# Side-chain replacements in an antibody against ribosomal protein S19

The target is 40S ribosomal protein S19 from Euryarchaeota, or possibly one domain of it. The site is a largely helical surface where basic side chains lie beside polar and hydrophobic ones.

Target sequence: MQKRQIDIVKNHILRRFLNKTMIGMNYVNRQNIHVKKIGGDIVQKAIDELIKDGFLETHHKDCISINPRMLKSIGEHLEKS

Starting antibody Fv: VH: QVQLQESGPGLVKPSETLSLTCTVSGFSVSDYDWHWVRQAPGKGLEWLGVIDDDGDTNYNTPFTSRLTISVDTSKNQFSLKLSSVTAADTAVYYCARLDVGALDHWGQGTLVTVSS VL: EIVLTQSPDFQSVTPKEKVTITCRASQSVSYNLHWYQQKPDQSPKLLIKHISILASGIPSRFSGSGSGTDFTLTINSLEAEDAATYYCQQLYSLPKTFGQGTKLEIK

Co-folded model of the target and the binder:
Amino acid sequence: MQKRQIDIVKNHILRRFLNKTMIGMNYVNRQNIHVKKIGGDIVQKAIDELIKDGFLETHHKDCISINPRMLKSIGEHLEKS
Amino acid sequence: QVQLQESGPGLVKPSETLSLTCTVSGFSVSDYDWHWVRQAPGKGLEWLGVIDDDGDTNYNTPFTSRLTISVDTSKNQFSLKLSSVTAADTAVYYCARLDVGALDHWGQGTLVTVSS
Amino acid sequence: EIVLTQSPDFQSVTPKEKVTITCRASQSVSYNLHWYQQKPDQSPKLLIKHISILASGIPSRFSGSGSGTDFTLTINSLEAEDAATYYCQQLYSLPKTFGQGTKLEIK
Repeated sequence: MQKRQIDIVKNHILRRFLNKTMIGMNYVNRQNIHVKKIGGDIVQKAIDELIKDGFLETHHKDCISINPRMLKSIGEHLEKS
Repeated sequence: QVQLQESGPGLVKPSETLSLTCTVSGFSVSDYDWHWVRQAPGKGLEWLGVIDDDGDTNYNTPFTSRLTISVDTSKNQFSLKLSSVTAADTAVYYCARLDVGALDHWGQGTLVTVSS
Repeated sequence: EIVLTQSPDFQSVTPKEKVTITCRASQSVSYNLHWYQQKPDQSPKLLIKHISILASGIPSRFSGSGSGTDFTLTINSLEAEDAATYYCQQLYSLPKTFGQGTKLEIK
């Protein structure tokens, strides 16, 4: 029905990571992730949900990337959105 | 449905500027990364450059001094200008969309011949 | 610059046979290795993204595999319509590059 704002932000992060090749060992510090006109708290919550979904994996303390094992599932998820 | 269509002159004189436009329908040009790729007759694909959804550009090394990629959001188009052309620039030019990590939509291509 | 070297450059094959095309990268491309099909006088078409994921509408006889620097496109039971040139592409690092192409003809 209505998409939550956080679901829109989650999908935006996934597309950006795929398009910028942030997959597997090509990770980025989550504190460097910004989304235009979206507060940092919402961005970090979206990241937490993406980790819980299994779509993102963590590296070290604060680094994240696309979980390569979930590439197909992520693509299917984004097609439905 | 996403469609990309290249347009521009098919014949360009040496030393002049090759100018092409890709018209996008089905999606906003401001929402994706857009690539230009060319193919000389009988040869393989050569990546030229990209303009991303933030408007930042990256060009293949041999083209950094001659190539400009730009976006016109009011017309939902993006464009290529290649200056100081020679016969080596004769090719079919393709525009393409990057989505979900790959070039998933391509224009039909337009042949540009550089000749006196 | 990451050089992608395909093998073979050309192959003539019999229908219903299995075809294997390889792509070797000069350095790691992570998961950003994609395959395109280009039929004569047509635009390239995305076949496989991220090594092994079939693009929408692509027949299941196509598959991709590999890791690190060595990648393979497989056509499990060749059909006449598969006569085309096949390109691998990396989108990992600038400049983005294509393999030199593998032309596939039907006997």

Antibody residues are labelled HC (heavy chain) or LC (light chain), and unlabelled residues belong to the target. Numbering runs sequentially along each chain, without an antibody numbering scheme. All structures and binding outcomes here are computed, not measured.

At the outset, the HC binding loops (CDRs) meet Arg15, Asn19 and Lys20, while the LC loops cover Thr21, Ile23, Pro68, Leu71 and Lys72. Each trial modifies the parent sequence, meaning the best design so far, and is compared with it.

## Trial 1: asparagine in place of HC Asp52

HC Asp52, in CDR-H2, forms a salt bridge with Lys20. With asparagine here, the interface is predicted to become weaker.

The amide only grazes Lys20, although LC Tyr92 gains contact with Thr21. Since the two side chains are similar in size, the lost charge is the likely cause.

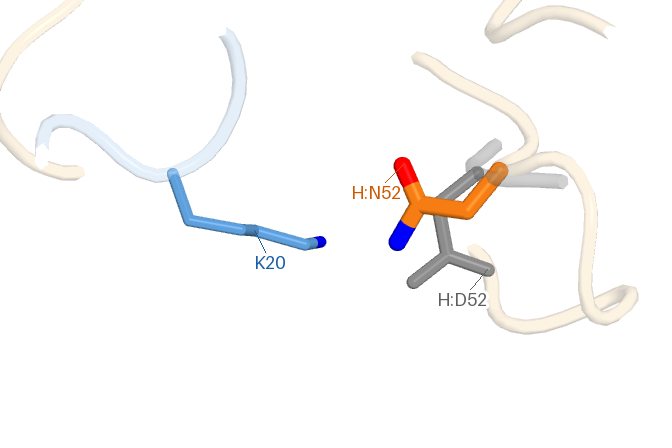
Asparagine (orange) in place of HC Asp52 (gray), with the target's Lys20 (blue). Each close-up shows one of several predicted models, with close polar atoms joined by dashes; the discussion ignores those that don't recur across predictions.

## Trial 2: tyrosine in place of LC Leu91, arginine in place of LC Tyr92

Both original CDR-L3 residues brush Thr21, and LC Tyr92 also skims Asn26. The tyrosine and arginine variant is one to drop, with poorer predicted binding.

LC Tyr91 rests against Thr21, while LC Arg92 stays as peripheral as its predecessor. These contacts do not explain the decline.

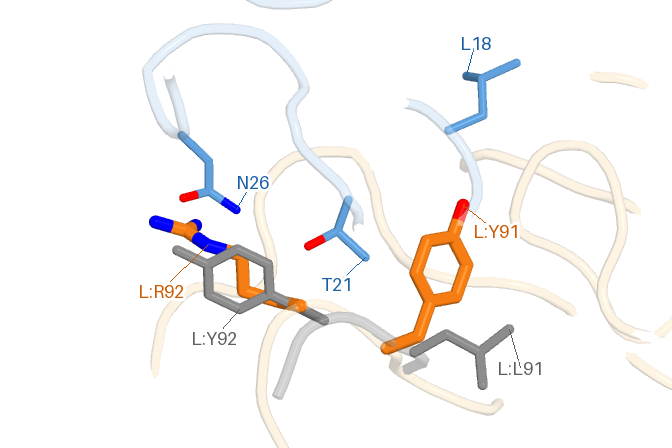
Tyrosine in place of LC Leu91 and arginine in place of LC Tyr92, with Leu18, Thr21 and Asn26.

## Trial 3: glutamine in place of HC Leu98

HC Leu98, in CDR-H3, lies against Asn19. The glutamine variant behaves as a compromised binder in the prediction.

Glutamine keeps that contact and LC Tyr92 meets Thr21, but HC Asp33 loses its salt bridge to Lys20. The cost may therefore be indirect.

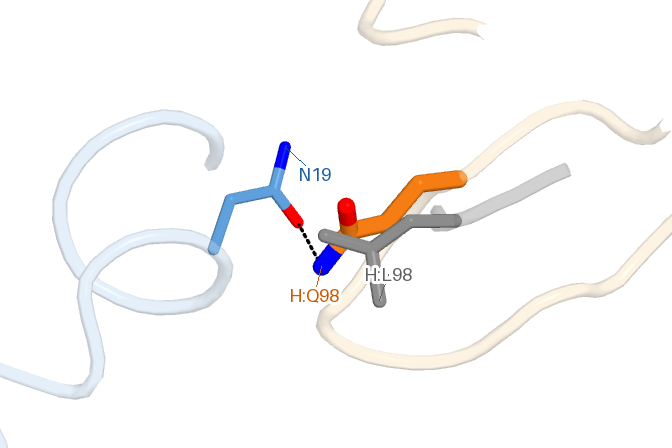
Glutamine in place of HC Leu98, with Asn19.

## Trial 4: serine in place of HC Asp99, arginine in place of LC Asn32

HC Asp99 in CDR-H3 forms a salt bridge with Arg15, and LC Asn32 in CDR-L1 sits against Thr21. For serine and arginine together, the computed verdict is strongly detrimental.

LC Arg32 hydrogen-bonds to Thr21 and the backbone of Leu18 and Asn19, and salt bridges to Arg16 and Glu79 appear elsewhere. However, serine hardly reaches Arg15, and HC Val100 loses its backbone hydrogen bond to Asn19. The new contacts apparently cannot make up for a disturbed CDR-H3.

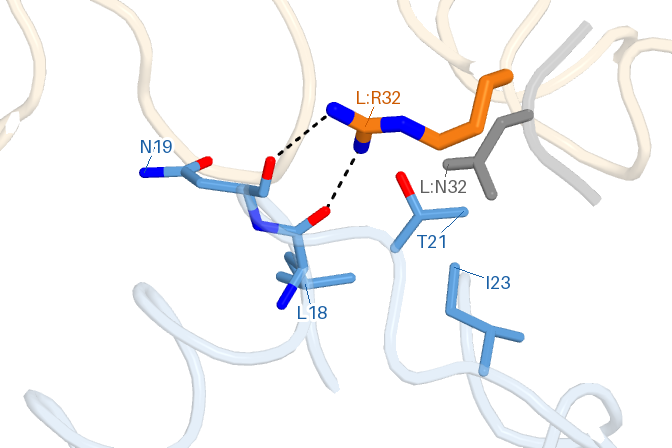
Arginine in place of LC Asn32, with Leu18, Asn19, Thr21 and Ile23.

## Trial 5: glutamine in place of both HC Leu98 and HC Asp99

These neighbours contact Asn19 and Arg15, respectively. With two glutamines, predicted binding is essentially unaffected, and the parent sequence stays.

HC Gln98 still meets Asn19, but the Arg15 salt bridge goes, as do the bonds from HC Asp33 to Lys20 and HC Val100 to Asn19. New contacts may compensate: HC Tyr32 with Arg15, HC Asp54 with Arg16, and HC Val100 with Gly75.

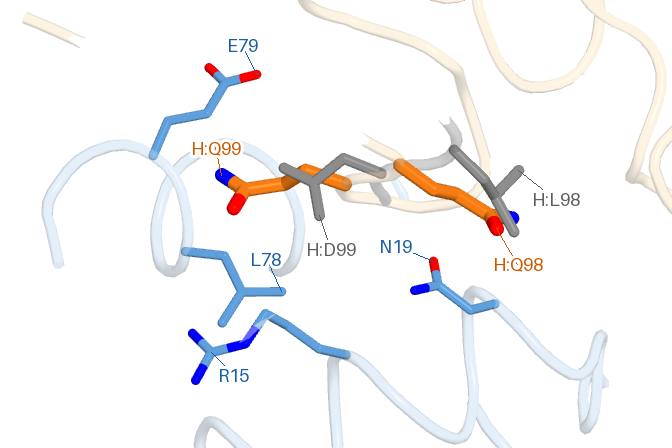
Glutamine in place of HC Leu98 and HC Asp99, with Arg15, Asn19, Leu78 and Glu79.

## Trial 6: glycine in place of HC Leu98

Glycine removes the side chain that leans on Asn19. In short, the prediction is much worse.

No reliable binding arrangement emerges, so there are no contacts to read. Glycine may leave a cavity or make CDR-H3 too flexible.

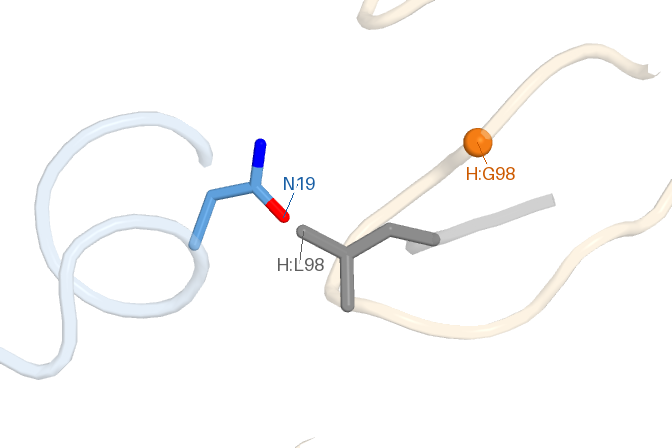
Glycine in place of HC Leu98, with Asn19.

## Trial 7: leucine in place of HC Asp99

Leucine puts a hydrocarbon where a carboxylate pairs with Arg15. Under this replacement, the interface is expected to weaken.

Leucine only skims Arg15 and Glu79, and HC Asp33 releases Lys20. Those lost charge pairs seem to outweigh gains elsewhere, including a salt bridge from LC Lys49 to Glu79.

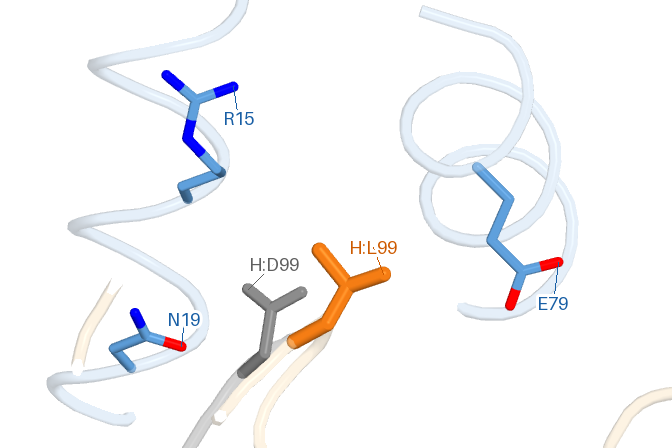
Leucine in place of HC Asp99, with Arg15, Asn19 and Glu79.

## Trial 8: asparagine in place of HC Asp99

Asparagine is the neutral counterpart of the aspartate facing Arg15. This variant is dropped, as it is predicted to bind less well.

A hydrogen bond to Arg15 remains, and LC Lys49 pairs with Glu79. With shape nearly conserved, the result suggests that the charge itself matters.

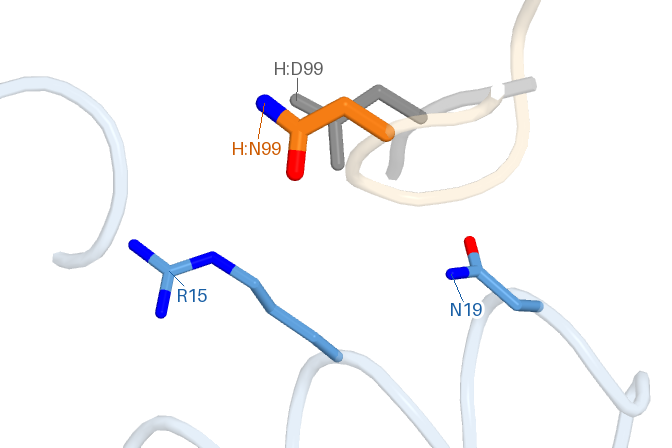
Asparagine in place of HC Asp99, with Arg15 and Asn19.

## Trial 9: histidine in place of HC Leu98, asparagine in place of HC Gly101

Both original CDR-H3 residues engage Asn19, leucine by packing and glycine by a backbone hydrogen bond. The histidine and asparagine variant is modelled as a severely compromised binder.

The antibody cannot be placed on the target with confidence. Adding a side chain at a glycine can crowd or strain a loop, but this trial cannot separate the two replacements.

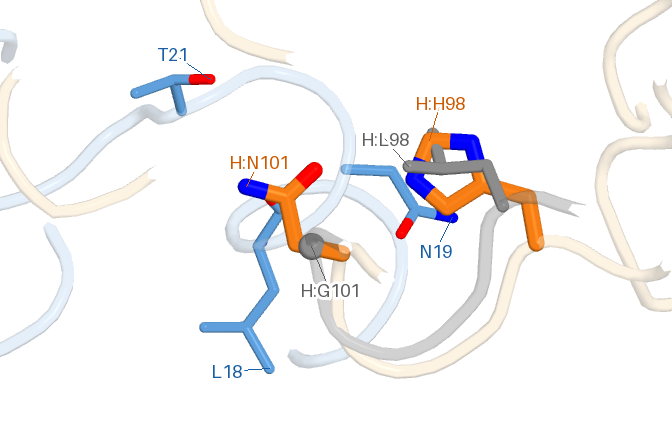
Histidine in place of HC Leu98 and asparagine in place of HC Gly101, with Leu18, Asn19 and Thr21.

## Trial 10: leucine in place of HC Val100, phenylalanine in place of LC His50

HC Val100 in CDR-H3 makes a backbone hydrogen bond to Asn19, and LC His50 in CDR-L2 touches Leu71. The computed verdict on leucine with phenylalanine is beneficial, and both enter the parent sequence.

HC Leu100 keeps the hydrogen bond and adds packing against Arg15 and Leu78. LC Phe50 spans Leu18, Ile23 and Leu71. Fuller burial of nonpolar surface probably explains the gain, though neither replacement can be credited alone.

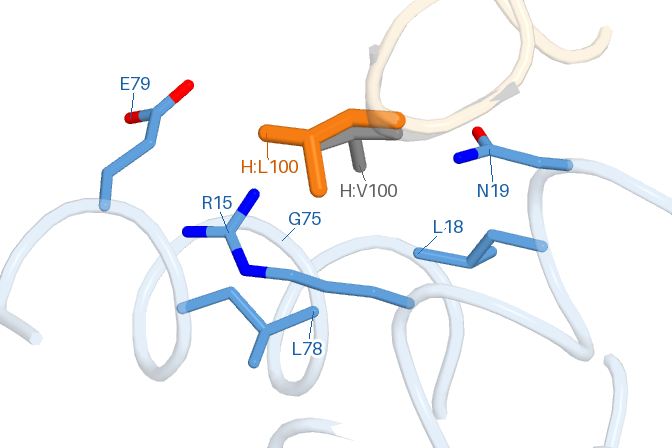
Leucine in place of HC Val100, with Arg15, Leu18, Asn19 and Leu78.

## Trial 11: tryptophan in place of HC Leu100

Tryptophan enlarges the side chain now lying against Arg15 and Leu78. Predicted binding suffers.

The ring keeps those contacts and also reaches Leu14 and Leu18, but HC Asp52 loses its salt bridge to Lys20, and LC Ile53 trades Lys72 for Gly75. The extra bulk may shift the rest of the interface.

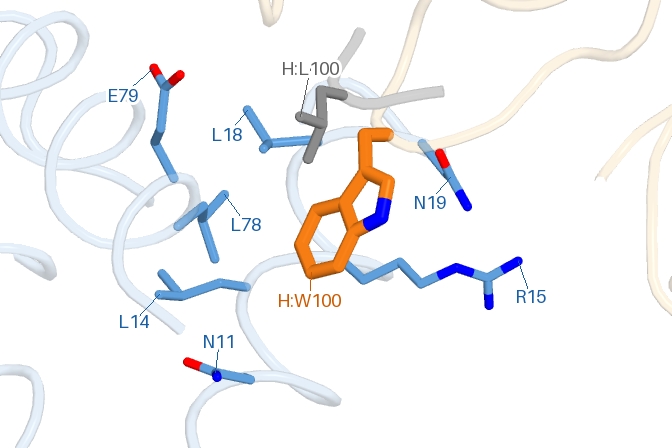
Tryptophan in place of HC Leu100, with Leu14, Arg15, Leu18, Asn19 and Leu78.

## Trial 12: glutamate in place of HC Asp52, histidine in place of HC Leu98

HC Asp52 pairs with Lys20, and HC Leu98 rests on Asn19. In a word, the prediction for glutamate with histidine is better, and both are carried forward.

HC Glu52 retains the salt bridge, while HC His98 adds a backbone hydrogen bond to its packing with Asn19. HC Asp33 lets go of Lys20, but LC Lys49 pairs with Glu79, LC Tyr92 meets Thr21, and LC Asn32 switches to hydrogen-bonding Thr21. A firmer hold on Asn19 may contribute. Because histidine fits here, suspicion for trial 9 shifts toward HC Asn101, although the parent sequence differs.

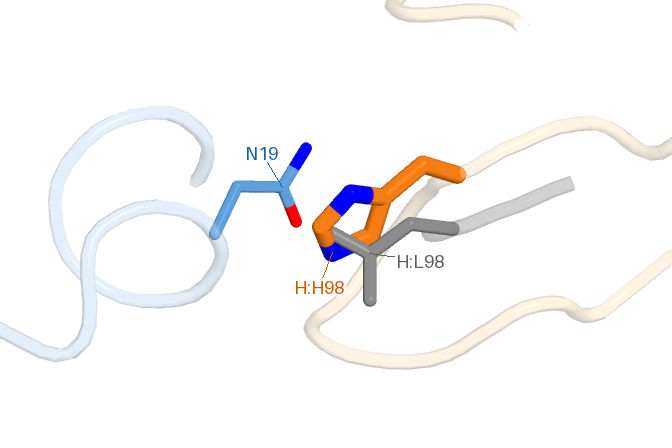
Histidine in place of HC Leu98, with Asn19.

## Trial 13: serine in place of LC Asn32

LC Asn32 now hydrogen-bonds to Thr21. With serine, the interface is predicted to become stronger, and the replacement joins the parent sequence.

Serine nestles against Thr21 without that bond. The contacts alone do not explain the gain, but a smaller residue may fit this spot more easily.

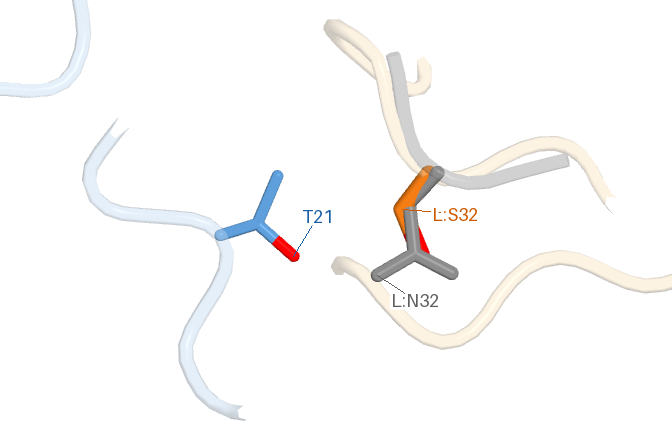
Serine in place of LC Asn32, with Thr21.

## Trial 14: glutamate in place of HC Asp33, tryptophan in place of HC Asp53

In the current parent sequence, both aspartates, in CDR-H1 and CDR-H2 respectively, form salt bridges with Arg16. The glutamate and tryptophan variant brings no clear predicted gain or loss and is not kept.

HC Glu33 only brushes Asn19 and Lys20, while HC Trp53 lies against His12 and Arg16. Aromatic packing may offset the lost charge pairs.

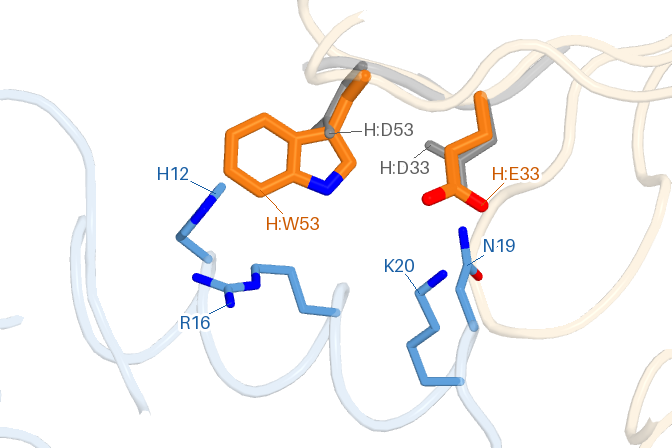
Glutamate in place of HC Asp33 and tryptophan in place of HC Asp53, with His12, Arg16, Asn19 and Lys20.

## Trial 15: serine in place of HC His98, tyrosine in place of LC Ser32

HC His98 holds Asn19, and LC Ser32 adjoins Thr21. The serine and tyrosine variant is predicted to behave as a far poorer binder.

The modelled complex is too uncertain to interpret. Shrinking HC position 98 echoes trial 6, and enlarging LC position 32 echoes trial 4, so either could be responsible.

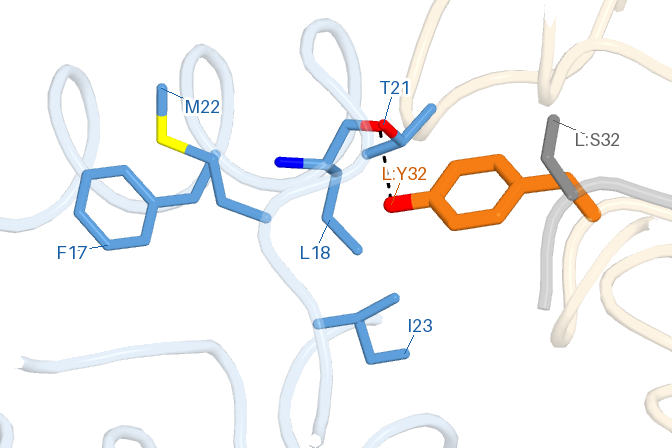
Tyrosine in place of LC Ser32, with Phe17, Leu18, Thr21, Met22 and Ile23.

## Trial 16: tryptophan in place of LC Phe50

LC Phe50 covers Leu18, Ile23 and Leu71. For tryptophan, the computed verdict is detrimental.

The larger ring meets the same residues, so the contacts offer no clear cause. Phenylalanine may simply match the patch's shape more closely.

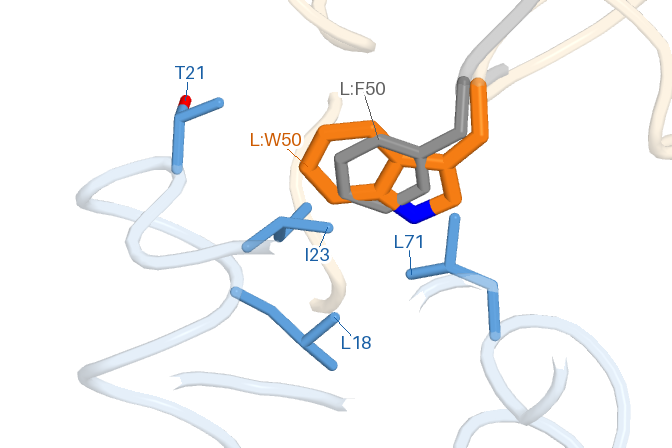
Tryptophan in place of LC Phe50, with Leu18, Thr21, Ile23 and Leu71.

## Trial 17: tryptophan in place of HC Glu52, glutamine in place of LC Ser30

HC Glu52 pairs with Lys20, while LC Ser30 in CDR-L1 grazes Thr21 and Ile23. With tryptophan and glutamine, modelled binding is about unchanged, and neither is adopted.

HC Trp52 lies along Lys20, and LC Gln30 remains peripheral. HC Asp53 gains packing with Arg16, and LC Leu91 a backbone hydrogen bond to Thr21. Together these may make up for the salt bridge.

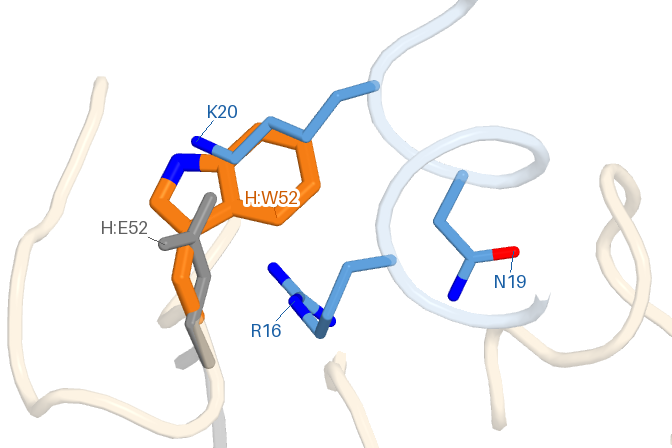
Tryptophan in place of HC Glu52, with Arg16, Asn19 and Lys20.

## Trial 18: asparagine in place of HC Asp33, tyrosine in place of HC Glu52

These acids pair with Arg16 and Lys20, respectively. One word sums up the prediction for asparagine with tyrosine: worse.

HC Asn33 makes only glancing contact with Asn19, as does HC Tyr52 with Lys20. Both salt bridges disappear, apparently without compensating packing.

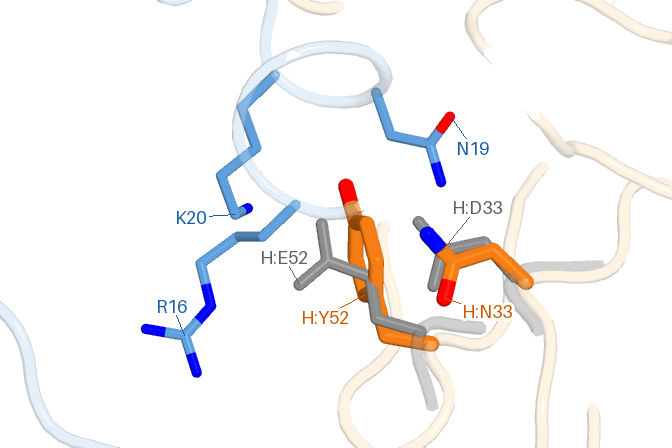
Asparagine in place of HC Asp33 and tyrosine in place of HC Glu52, with Arg16, Asn19 and Lys20.

## The final design

The best design is the parent sequence established in trial 13: VH: QVQLQESGPGLVKPSETLSLTCTVSGFSVSDYDWHWVRQAPGKGLEWLGVIEDDGDTNYNTPFTSRLTISVDTSKNQFSLKLSSVTAADTAVYYCARHDLGALDHWGQGTLVTVSS VL: EIVLTQSPDFQSVTPKEKVTITCRASQSVSYSLHWYQQKPDQSPKLLIKFISILASGIPSRFSGSGSGTDFTLTINSLEAEDAATYYCQQLYSLPKTFGQGTKLEIK

It carries HC Glu52, HC His98, HC Leu100, LC Ser32 and LC Phe50. It is predicted to bind far better than the starting antibody, and its interface is modelled with confidence.

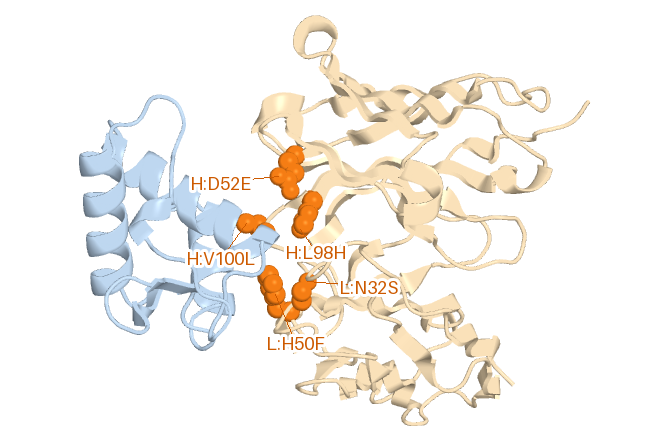
The final complex, with the target pale blue, the antibody pale orange and side chains that differ from the start as orange spheres.

## What this target wants from a binder

The predictions favor a CDR-H3 that holds Asn19 through backbone hydrogen bonds involving HC His98, HC Leu100 and HC Gly101. Around it, they favor acids facing the target's basic residues: HC Asp99 for Arg15, HC Glu52 for Lys20, and HC Asp33 and HC Asp53 for Arg16. Variants that remove one of these charges at best break even, and then only alongside a second replacement and new contacts.

On the nonpolar surface, the favored pair is leucine at HC position 100, beside Leu78, and phenylalanine at LC position 50, over Leu18, Ile23 and Leu71. LC Tyr31 and LC Ile53 complete the cover around Leu71, while the small LC Ser32 joins LC Tyr92 against Thr21.

The predictions argue against tryptophan at HC position 100 or LC position 50, glycine at HC position 98, and simply swapping the acid at HC position 52 or 99 for an amide. Serine at HC position 98, bulk at LC position 32 and a side chain at HC position 101 also look risky, although that evidence comes only from paired replacements.